The target is a DUF4248 domain-containing protein from Bacteroidales.

Target sequence: MYTNVHSANNYQANLSNRSYGFKELAVLYFPNIAPASASIRLKQWIKDDVELLGSLEETNYHLSNRILTPKQRDLITTTFGSPF

Starting minibinder sequence: MSLKEIIVRLISIHTKLLDILDALRAMPPSPTIQAMIADLQRTISQLDRIIEELMDEWEEEQRRNNQ

Predicted starting complex, target first:
Amino acid sequence: MYTNVHSANNYQANLSNRSYGFKELAVLYFPNIAPASASIRLKQWIKDDVELLGSLEETNYHLSNRILTPKQRDLITTTFGSPF
Amino acid sequence: MSLKEIIVRLISIHTKLLDILDALRAMPPSPTIQAMIADLQRTISQLDRIIEELMDEWEEEQRRNNQ
Repeated sequence: MYTNVHSANNYQANLSNRSYGFKELAVLYFPNIAPASASIRLKQWIKDDVELLGSLEETNYHLSNRILTPKQRDLITTTFGSPF
Repeated sequence: MSLKEIIVRLISIHTKLLDILDALRAMPPSPTIQAMIADLQRTISQLDRIIEELMDEWEEEQRRNNQ
């Protein structure tokens, strides 16, 4: 609601709150299959969780997105448990 | 049928194929099982590419609609 997307603000890029590749996150959850397959499986998990998908959509998430903001990543990992 | 609906249906099929792959990997290994795993992995790889291409197309469609 608040973030202007345009926030390519440079000075905070080195924090652990950087954007995260969706496929990178998916591989952590499903390390025993190909990365593309892992990505698709994680999208299935998200699609099937109505509350999570609703929360993500409020942050401008689309199922086709390849990049997650830190907030989107946190929503996913809070829902399914940390893959770390 | 919309592009989104096609993608969602393909993702559902993909999930079933991964479930089959998991089941095959849980069986005692044999040359026959390993051959089935290899064939299934090739099929899943083809579906991966199709789904990824459709998602790229869907993202582009959304981008155009926002202009």

All structures and binding outcomes described here are computational predictions, and none has been measured.

## Variant 1: K4E

K4E, in the binder's first helix, is expected to hurt greatly relative to the starting design, which remains the incumbent. Neither lysine nor glutamate holds a steady contact with the target. Elsewhere, binder E59 gains a salt bridge to target R66, and binder D48 stops packing against target I40. These shifts do not readily explain so large a penalty.

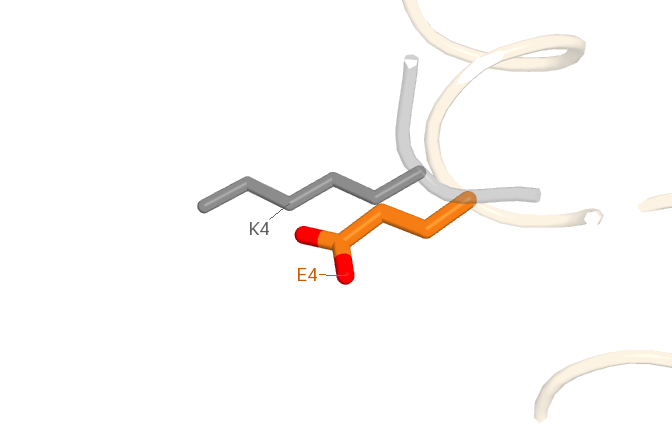
The K4E swap, with the old side chain in gray and the new in orange; target residues, blue in close-ups, are too distant to be drawn here. Throughout, dashed lines are the polar contacts of just the one model drawn; only those that persist from model to model count as bonds in the text.

## Variant 2: M55E

The second-helix swap M55E is predicted to be very harmful. In the incumbent, methionine lies against target K43, whereas the glutamate variant cannot be placed reliably on the target. Although glutamate complements lysine's charge, this spot may depend more on nonpolar contact with its hydrocarbon stem.

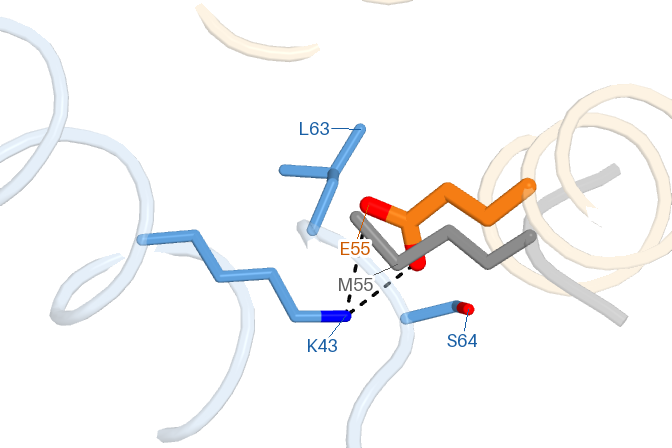
M55E with target K43, L63 and S64.

## Variant 3: E59L

E59L is expected to hurt badly. Leucine rests against target S64 much as glutamate does, but binder R25, at the other end of the interface, loses its hydrogen bond to the backbone of target N32. A polar side chain may suit the loop around S64 better, though the local contacts alone do not account for the result.

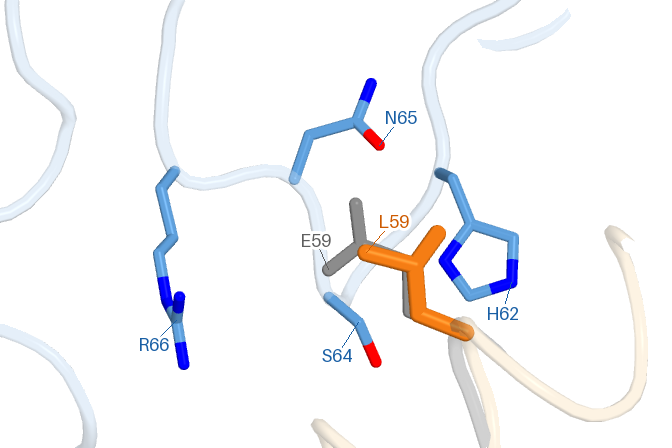
E59L with target H62, S64, N65 and R66.

## Variant 4: M55I/E59R

Together, M55I/E59R are predicted to do serious harm. The original residues meet target K43 and S64, respectively, and the variant has no dependable binding pose. Branched isoleucine may lack methionine's reach, and arginine may be repelled by target K43 and R66, but the two effects cannot be separated.

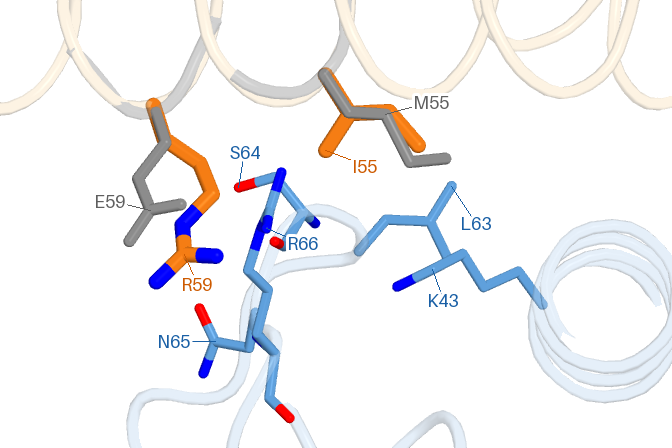
M55I/E59R laid onto the earlier design's pose, with target K43, L63, S64, N65 and R66.

## Variant 5: L21T/D48G

The pair L21T/D48G is expected to hurt severely. Binder L21 only grazes target I33, and threonine makes no lasting contact. Binder D48 sits against target A36, S37 and I40 and hydrogen-bonds to S37, whereas glycine merely brushes I40. Binder H14 picks up a hydrogen bond to S37, while binder R25 loses its bond to target N32. Glycine removes a well-engaged side chain and tends to destabilize helices, making it a plausible cause, although L21T may contribute.

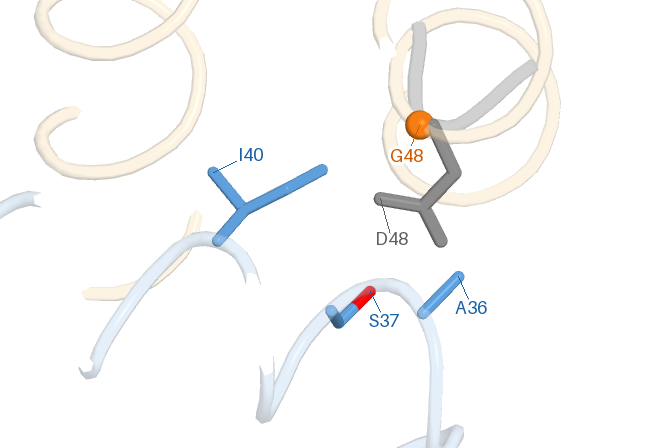
D48G with target A36, S37 and I40.

## Variant 6: S12M/L18A

S12M/L18A is predicted to be highly harmful, leaving the binder's placement uncertain. In the incumbent, S12 lightly touches target Q44, and L18 nestles against target I33 and R41. Alanine is probably too short to cover that patch, but the larger side chain at position 12 could also interfere.

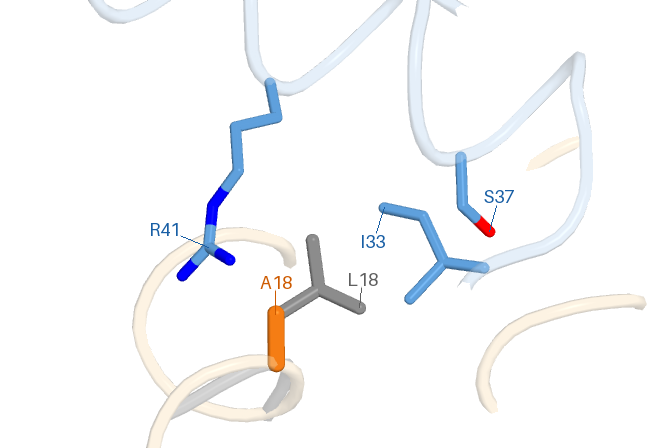
L18A laid onto the earlier design's pose, with target I33, S37 and R41.

## Variant 7: T15S

T15S is expected to help, and this variant becomes the incumbent. Threonine, midway along the first helix, packs against target Q44. Serine keeps that contact and adds a hydrogen bond to the same residue. Removing threonine's methyl group may free the hydroxyl to turn toward the glutamine amide.

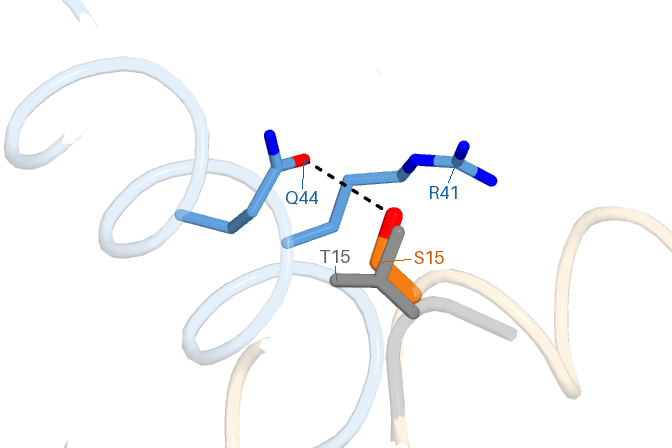
T15S with target R41 and Q44.

## Variant 8: M55E

On the T15S background, M55E is predicted to be harmful. Methionine's packing against target K43 gives way to a salt bridge with that lysine and contact with target S64, while binder S15 loses its hydrogen bond to target Q44. The new charge pair apparently does not repay the lost interactions, perhaps because charged groups must shed water to meet.

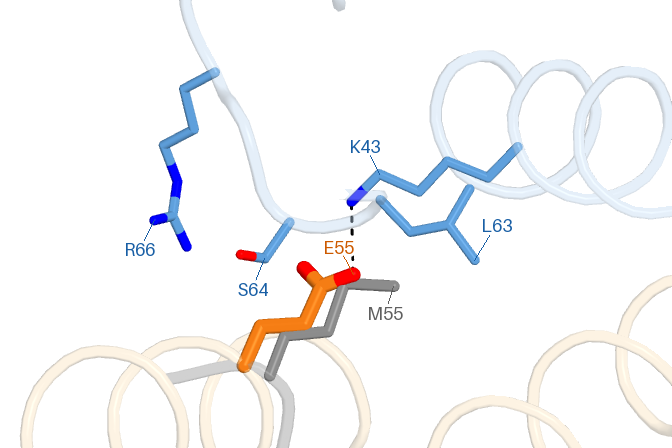
M55E with target K43, L63, S64 and R66.

## Variant 9: S12F/M55D

Substantial harm is predicted for S12F/M55D. The incumbent's S12 now skims target K47 and its M55 lies against target K43, but the variant yields no trustworthy complex. Aspartate offers little of methionine's nonpolar surface, and phenylalanine adds bulk beside a charged patch. Either swap could be responsible.

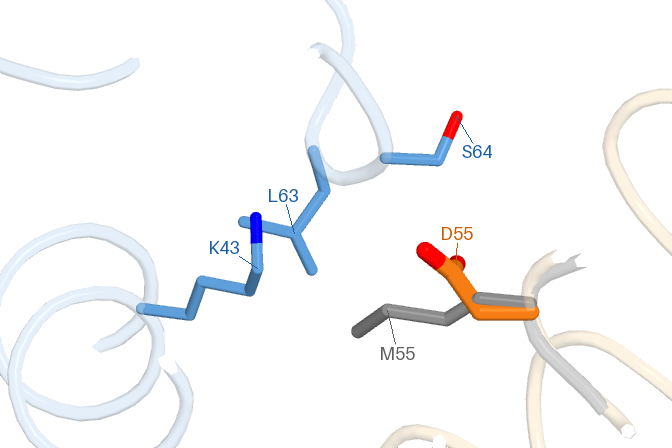
M55D laid onto the earlier design's pose, with target K43, L63 and S64.

## Variant 10: D48H

The binder swap D48H is expected to hurt greatly. Aspartate fits against target A36, S37 and I40, hydrogen-bonding to both the side chain and backbone of S37. With histidine, no convincing pose emerges. This suggests that a compact carboxylate suits the start of this target helix, a role that neither a larger ring nor the earlier glycine would fill.

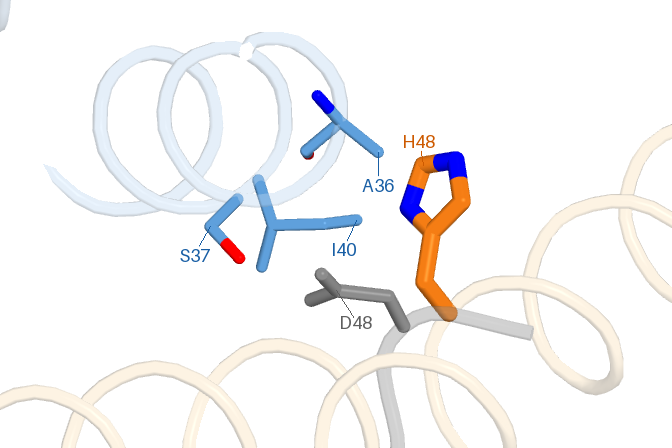
D48H with target A36, S37 and I40.

## Variant 11: S12D/M55E

S12D/M55E is predicted to be very harmful. It replaces a serine at the fringe of target K47 and the methionine against target K43, and the resulting pose is too uncertain to assign contacts. Because M55E alone is already unfavorable on this incumbent, the result says little about S12D itself.

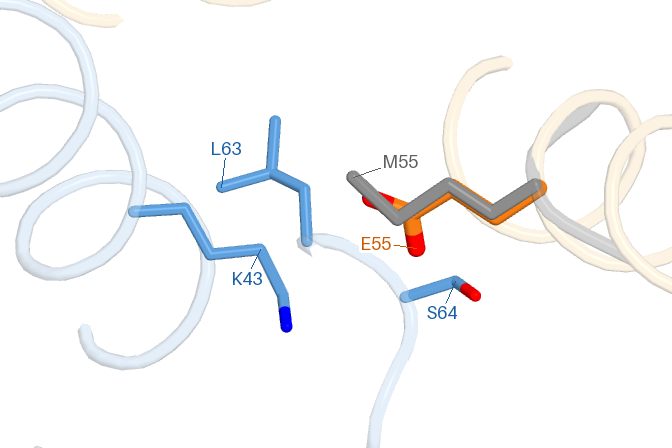
M55E laid onto the earlier design's pose, with target K43, L63 and S64.

## Variant 12: D19E

D19E is expected to hurt. Aspartate in the first helix forms a salt bridge with target R41, but glutamate finds no steady partner. Binder D22 also loses its bridge to R41, and binder S15 its hydrogen bond to target Q44. Since the charge is unchanged, the extra methylene presumably upsets the geometry of this polar network.

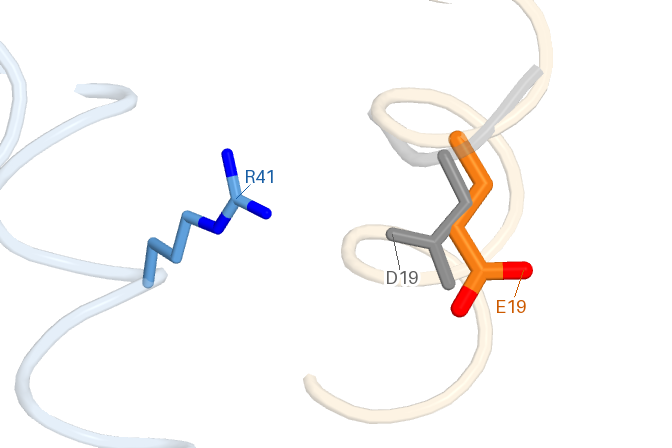
D19E with target R41.

## Variant 13: I51M/M55H

The prediction for I51M/M55H is strongly harmful. Position 51 stays against target I40, while histidine at 55 hydrogen-bonds to target K43 and the S64 backbone and leans on S64 and R66. The first helix's contacts also change: binder K4, I7 and I11 newly meet target H62, S64 and K43, respectively. However, I11 leaves target Q44, binder H14 leaves target S37, and binder S15 loses its bond to Q44. The gains seem to come at the expense of a better overall fit, with neither swap isolated as the cause.

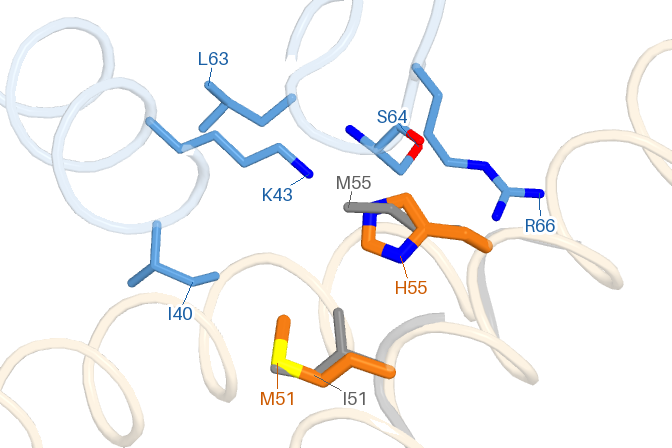
I51M/M55H, with the old binder laid onto the new pose, beside target I40, K43, L63, S64 and R66.

## Variant 14: M55S

M55S is expected to hurt badly, and the binder no longer docks with any certainty. Serine is small and polar, so it probably cannot reproduce methionine's contact with target K43. As serine is neutral, negative charge is unlikely to be the whole explanation for the earlier results at this position.

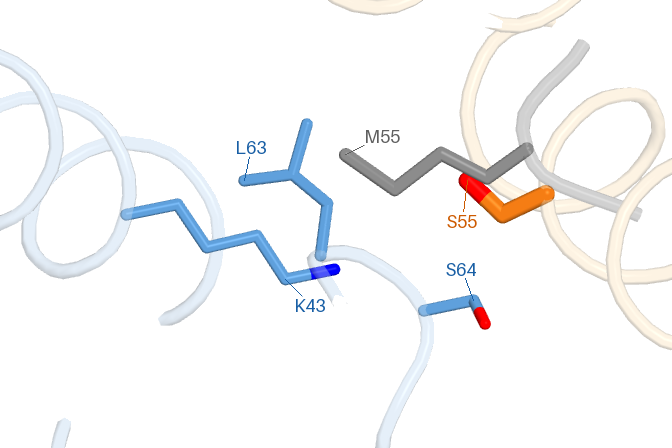
M55S with target K43, L63 and S64.

## Variant 15: S12D/Q62N

S12D/Q62N is predicted to be helpful, and both swaps join T15S in the incumbent. Where serine scarcely reaches target K47, aspartate forms a salt bridge, despite lying near the like charge of target D48. Binder Q62 has no steady contact, and asparagine just grazes target S64. The binder's own D48 loses its hydrogen bond to the target S37 backbone. The new salt bridge is a plausible source of the gain, but neither swap is tested alone.

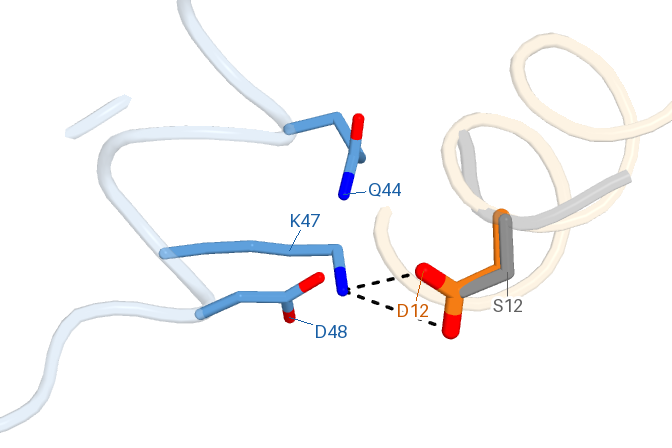
S12D with target Q44, K47 and D48.

## Variant 16: H14L/D22E

H14L/D22E is expected to hurt severely. Binder H14 rests against target S37 and I40, and D22 by now only brushes target R41. The variant settles into no reliable pose. Leucine may match this partly polar patch less well than histidine's flat ring, and the longer acid may disturb the surroundings of R41, but their shares are unknown.

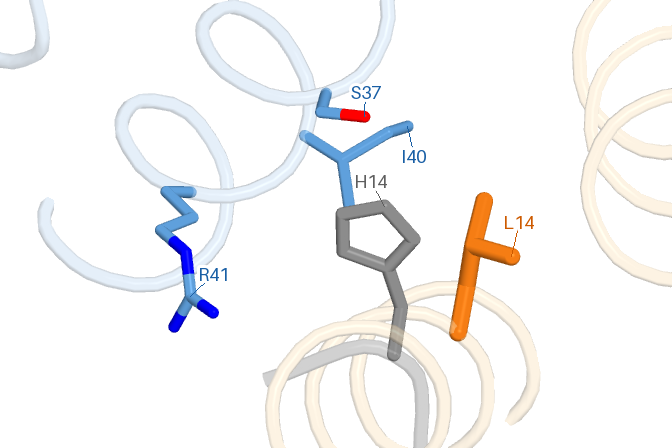
H14L with target S37, I40 and R41.

## Final design and target preferences

The best design is variant 15, which carries S12D/T15S/Q62N. It is predicted to bind far better than the starting design, with a confidently modelled interface.

Final sequence: MSLKEIIVRLIDIHSKLLDILDALRAMPPSPTIQAMIADLQRTISQLDRIIEELMDEWEEENRRNNQ

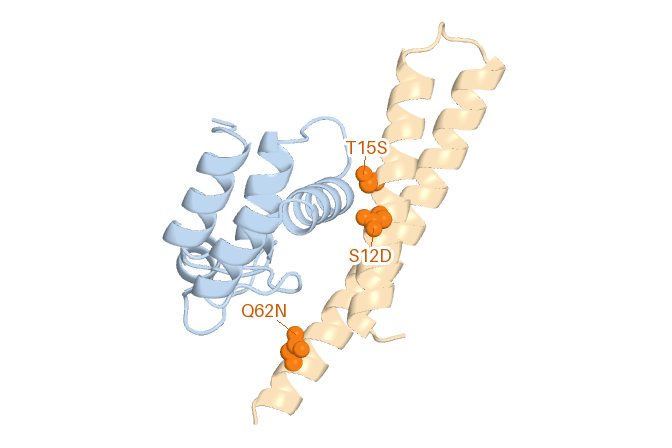
The final complex, with the target in pale blue, the binder in pale orange and the side chains changed by S12D/T15S/Q62N as orange spheres.

The predictions favor a binder whose two helices cover target I40 and its neighbors with mostly nonpolar side chains. Binder I11, H14 and I51 gather around I40, while L18 covers target I33 and R41, V8 meets target K47, and W58 lies against target L63 and S64. Position 55, against target K43 and S64, appears to need methionine's long, flexible, nonpolar chain: every variant replacing it fares worse, although only glutamate and serine are tested alone.

Around this core, the models favor short polar residues on the binder: D48 at target S37, D19 at target R41, and S15 hydrogen-bonding to target R41 and Q44. Binder D12 at target K47 is favored in combination with N62. Binder E52 and D56, neither of them varied, pair with target K23 and R66, while binder R25 and E59 hydrogen-bond to the target's N32 backbone and S64, respectively.

The predictions argue against acidic or small polar residues at binder position 55, histidine at 48, a longer acid at 19, leucine at 59 and, for unclear reasons, glutamate at 4. Paired swaps also suggest caution in trimming L18 or D48, or replacing H14. Overall, they favor added hydrogen bonds and salt bridges where the existing packing stays intact.